A binder for this site on a putative acetyltransferase from Elusimicrobiota had to cover nonpolar side chains on strands and loops while accommodating the charged and polar groups of an adjoining helical stretch.

Target sequence: MREKLKEKAPFVNSTAYVHKTAVIMGDVKVGENVSIWPGAVLRGDIAAIEVADNANIQDNAVIHVNYDFPSIIGKGTTLGHNAIVHGGKIGANCLIGMGAIVLESEVGDNCIIGAGSVVTAGKKIPPGSLVLGSPAKIVRELTEDEVNGIIKNAKEYIELGKHYKEYAEEV

Starting sequence of the 67-residue, two-helix minibinder: QSFREREIRMLRMEARIVEEYIEQLERELADDDGGDGSESRREKQEAIADMQEQLAELRVQLADLER

Every structure and binding outcome here was computed, and none was measured. Each variant was compared with the template, the best design up to that point.

## Variant 1: F3I and E14P

In the binder's first helix, Phe3 lay against target Leu160 and Tyr164, and Glu14 against target Leu95. Predicted affinity fell sharply with these replacements, and no reliable binding mode emerged. Proline may have disrupted the helix, though losing the aromatic ring could also have mattered.

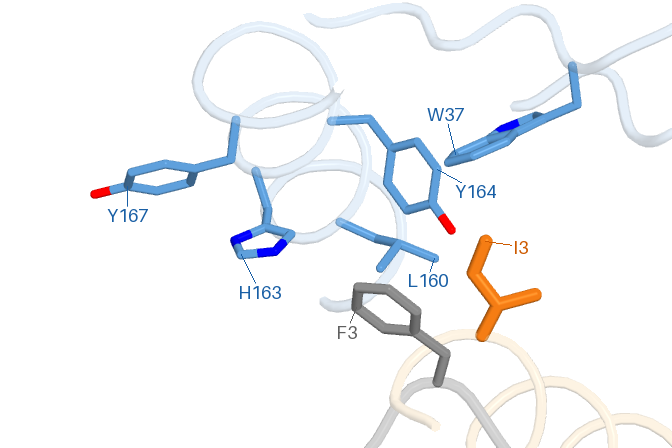
F3I near target Leu160 and Tyr164, with the old side chain gray, the new one orange and target residues blue. Only one of the repeated predictions is pictured each time, with dashes for its possible hydrogen bonds; the description keeps to bonds found in a majority of the models.

## Variant 2: E7R and Q54L

Binder Glu7 hydrogen-bonded to target His81, while Gln54, in the second helix, grazed target Ala115 and Gly116. Predicted affinity fell. The complex could not be modelled with confidence, leaving the charge reversal at position 7 as only a possible cause.

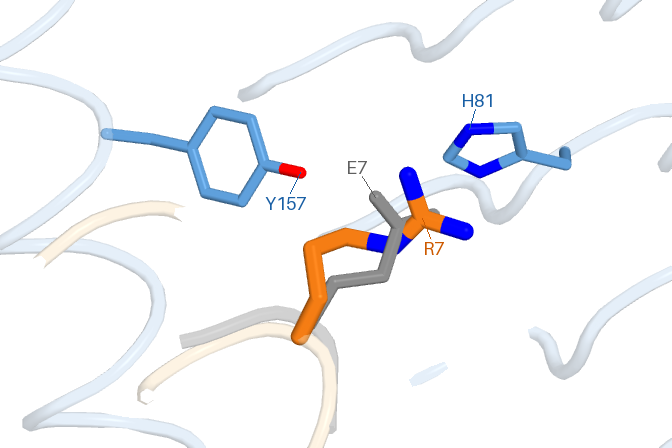
E7R with target His81 and Tyr157.

## Variant 3: R9W and I17M

Binder Arg9 formed a salt bridge with target Glu156 but sat near the positive target Lys152. Binder Ile17 contacted target Leu130 and Leu132. The pair raised predicted affinity and became part of the template.

Trp9 rested on target Gly149, and Met17 reached target Ile112, Leu130 and Glu146, while binder Glu7 lost its bond to target His81. Less repulsion, a ring covering exposed glycine and methionine's reach may all have helped, but the replacements were not tested separately.

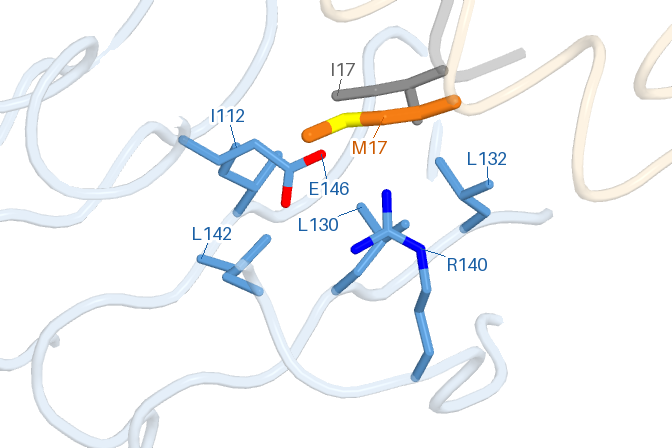
I17M among target Ile112, Leu130, Leu132 and Glu146.

## Variant 4: F3R and M13N

Binder Phe3 now contacted target Glu156, Glu159 and Leu160, and Met13 contacted target Ile112 and Glu146. A large fall in predicted affinity followed, with no dependable placement of the binder. Both replacements probably sacrificed useful nonpolar contact.

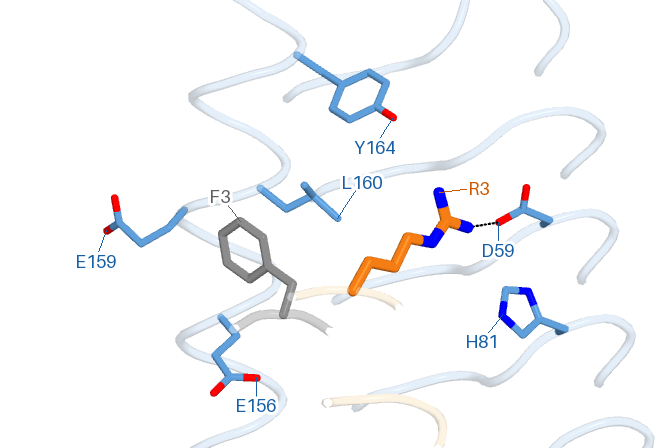
F3R near target Glu156, Glu159 and Leu160.

## Variant 5: Q52R and Q54T

On the binder's second helix, Gln52 had no persistent target contact and Gln54 lay against target Gly116. Predicted affinity rose, and both replacements were carried forward. Thr54 settled against target Ala115, while Arg52 made no lasting contact. Compact threonine may have suited the loop better, although an indirect contribution from arginine remained possible.

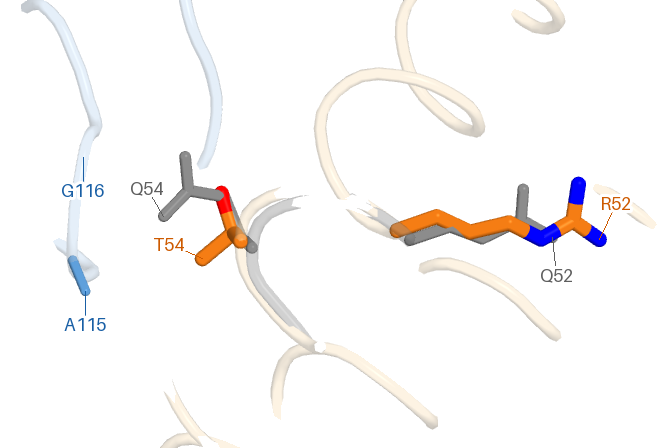
Q54T and Q52R, shown with target Ala115 and Gly116.

## Variant 6: F3Y and M51I

Binder Phe3 touched target Tyr157 and Leu160, and Met51 touched target Leu132. Predicted affinity fell steeply. Tyr3 kept both contacts and added a hydrogen bond to target Tyr157, but Ile51 lost its hold on the target. Isoleucine's shorter reach was a plausible cause, though the added hydroxyl could not be cleared.

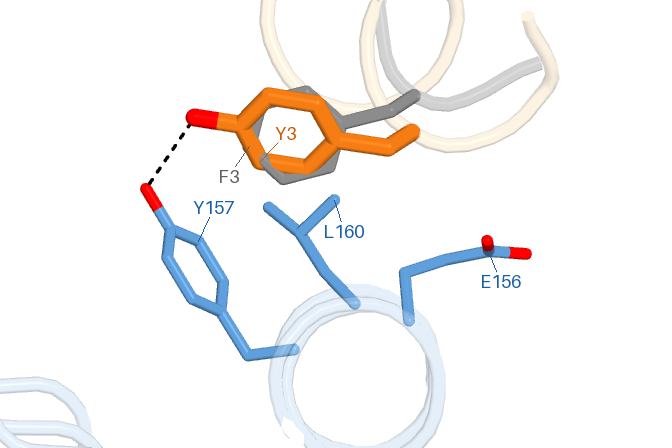
F3Y beside target Glu156, Tyr157 and Leu160.

## Variant 7: E7D

Binder Glu7 only brushed target His81 at this stage. Shortening it by one methylene lowered predicted affinity. Asp7 grazed target Asn153 and Tyr157, while binder Phe3 lost target Tyr157 and binder Arg6 lost its salt bridge to target Glu156. Length apparently mattered even with the charge preserved, perhaps through the seating of the helix.

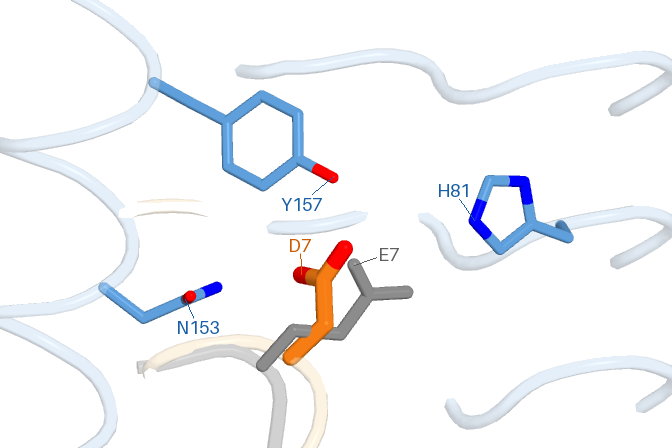
E7D with target His81, Asn153 and Tyr157.

## Variant 8: L11S and E20Q

Binder Leu11 lightly touched target Met98, and Glu20 formed a salt bridge with target Arg140. Predicted affinity declined. Ser11 made no stable contact, and neutral Gln20 only skimmed the arginine. The lost charge pair was a likely contributor, alongside serine's weaker helix preference.

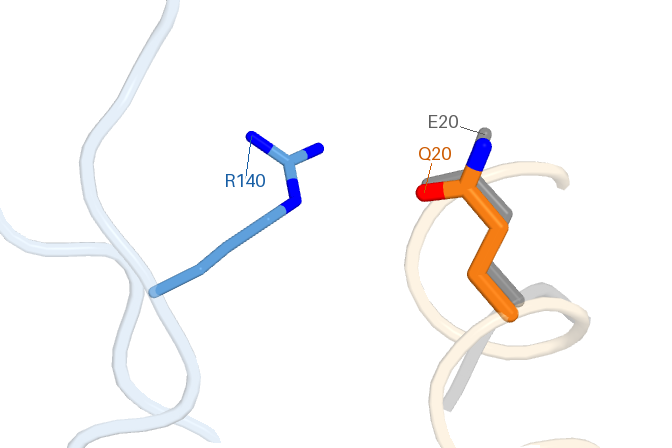
E20Q beside target Arg140.

## Variant 9: M17F

Binder Met17 nestled against target Ile112, Leu130 and Glu146. With phenylalanine there, predicted affinity fell. Phe17 kept the same partners and binder Glu14 gained a hydrogen bond to the backbone of target Ala115, although binder Arg6 lost target Asn153. These contacts offered no clear explanation, but a rigid ring may have fitted less comfortably than methionine.

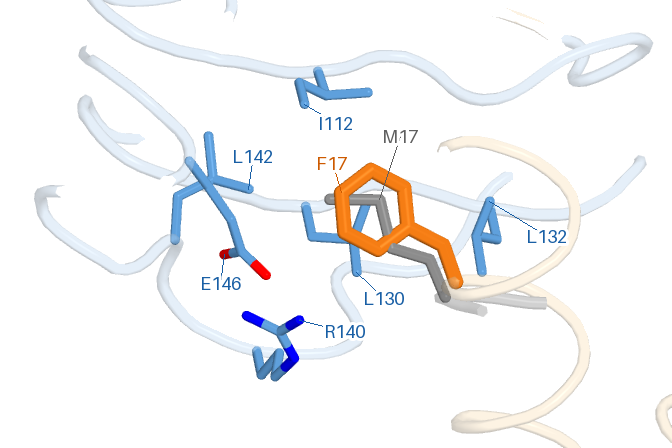
M17F among target Ile112, Leu130 and Glu146.

## Variant 10: A15I

Binder Ala15, in the first helix, made no sustained target contact. Predicted affinity was essentially unchanged, and the template stood. Ile15 also stayed clear of the target, so its extra bulk presumably buried nothing at the interface.

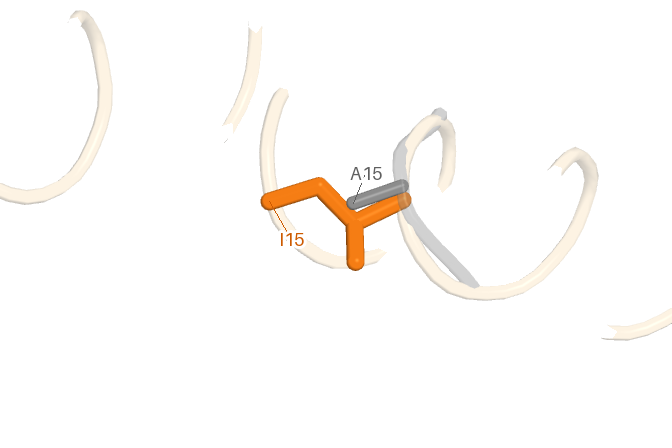
A15I, with no target residue near enough to draw.

## Variant 11: E66L

Glu66, near the binder's C-terminus, had no regular partner on the target. The replacement left predicted affinity about level and was not kept. Leu66 found no partner either, suggesting that this charge mattered little to the interface.

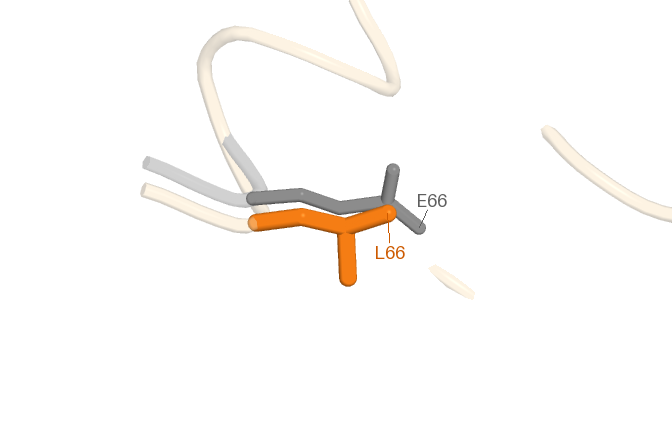
E66L, with no target residue within drawing range.

## Variant 12: M17K and Y21H

Binder Met17 contacted target Ile112, Leu130 and Glu146, and Tyr21 covered target Leu132 and Val139. Predicted affinity fell heavily, and the binder's position became uncertain. A charge and a smaller, polar ring probably suited this largely nonpolar patch poorly.

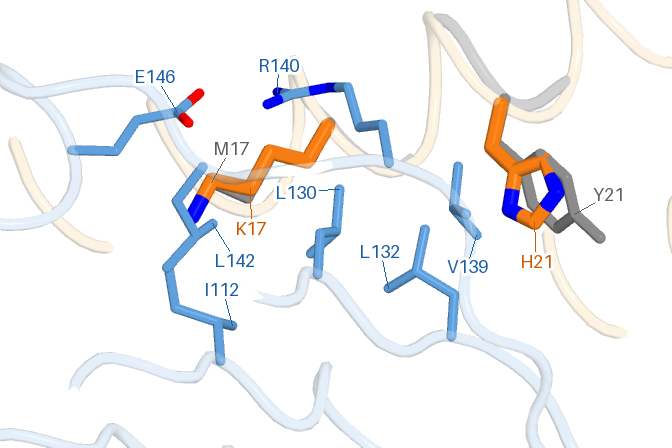
M17K and Y21H laid onto the template's pose, near target Ile112, Leu130, Leu132 and Val139.

## Variant 13: R6S

Binder Arg6 lay against target Lys152, Asn153 and Glu156, pairing with the glutamate but approaching the like-charged lysine. Serine raised predicted affinity, making this variant the template.

Ser6 hydrogen-bonded to target Asn153, as binder Glu7 now did too. Binder Phe3 gained contact with target Glu156, and binder Met10 with target Leu95. Removing bulk and repulsion apparently outweighed the lost salt bridge.

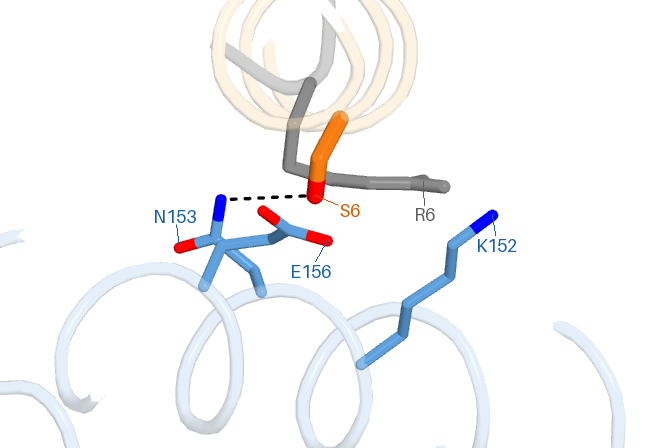
R6S with target Lys152, Asn153 and Glu156.

## Variant 14: M51P

Binder Met51 rested on target Leu132. Proline brought a large fall in predicted affinity. Like Ile51 earlier, Pro51 made no persistent target contact, and binder Glu7 also lost its bond to target Asn153. Methionine's reach therefore seemed important, though proline may also have distorted the second helix.

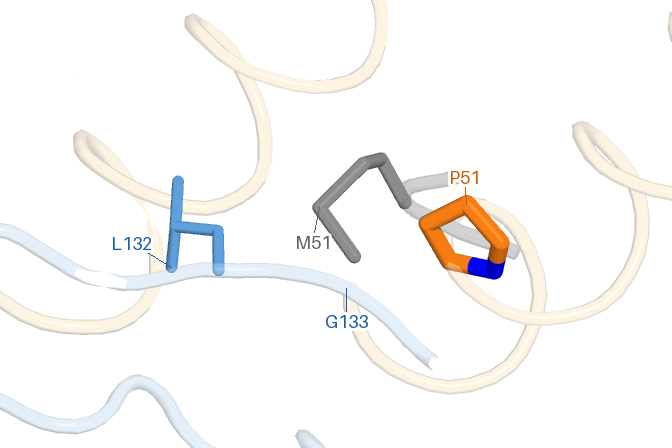
M51P near target Leu132 and Gly133.

## Variant 15: E7M and R16Y

Binder Glu7 hydrogen-bonded to target Asn153, and Arg16 grazed target Glu146. Predicted affinity fell substantially. Met7 only brushed target Tyr157, and Tyr16 only brushed target Arg140. Losing the hydrogen bond probably hurt, as may removing a positive charge near the target's glutamate.

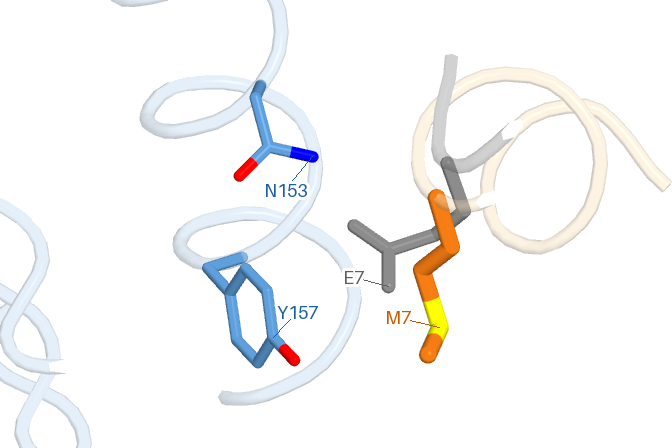
E7M with target Asn153 and Tyr157.

## Variant 16: S2H

Ser2, at the start of the binder's first helix, hydrogen-bonded to target Glu156. Predicted affinity fell with histidine in its place. His2 scarcely touched that glutamate, and the bond from binder Glu7 to target Asn153 disappeared too. The small hydroxyl seemed to help position this end of the helix.

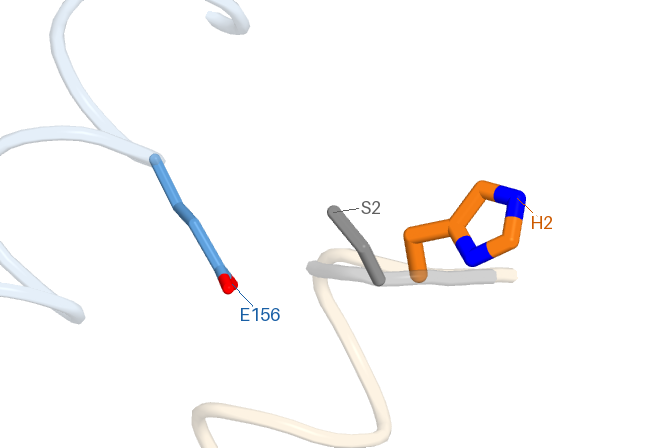
S2H beside target Glu156.

## Variant 17: S2N and E7I

Binder Ser2 and Glu7 hydrogen-bonded to target Glu156 and Asn153, respectively. Replacing both lowered predicted affinity sharply. Neither bond survived, with Asn2 grazing target Glu156 and Ile7 grazing target Asn153 and Tyr157. Isoleucine lacked a polar group, and asparagine presumably lacked the geometry to stand in for serine.

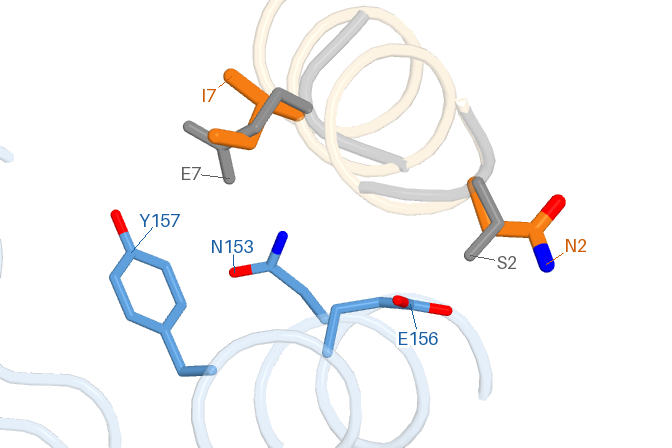
E7I and S2N with target Asn153, Glu156 and Tyr157.

## The resulting design

Variant 13 was the best overall, carrying R6S, R9W, I17M, Q52R and Q54T. Its interface was confidently modelled, and its predicted affinity was far above that of the starting design.

Final sequence: QSFRESEIWMLRMEARMVEEYIEQLERELADDDGGDGSESRREKQEAIADMRETLAELRVQLADLER

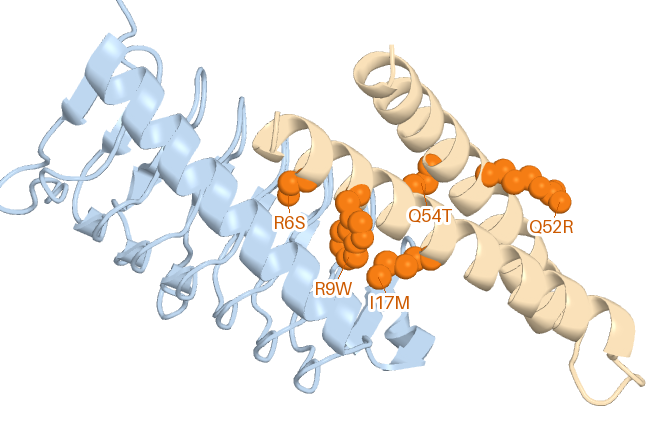
The final complex, with the target pale blue, the binder pale orange and side chains that differ from the start as orange spheres.

## What the predictions favored

Along the target's helical face, the predictions favored small or precisely sized polar side chains: binder Ser2 for target Glu156, and Ser6 and Glu7 for target Asn153. Binder Phe3 covered target Tyr157 and Leu160, and Trp9 covered target Gly149, though both were tested only in paired replacements.

The nonpolar surface favored flexible methionines, with binder Met17 at target Ile112 and Leu130, and Met51 at target Leu132. Binder Met10, Met13 and Tyr21 extended this cover. Acidic binder Glu20 opposite target Arg140 and compact Thr54 against target Ala115 flanked it, although their separate contributions were not established.

The predictions argued against arginine near target Lys152, proline within the binder's helices, a rigid ring or a charge at binder position 17, and losing the hydrogen bonds at positions 2 and 7. Adding nonpolar bulk away from the target brought no predicted benefit.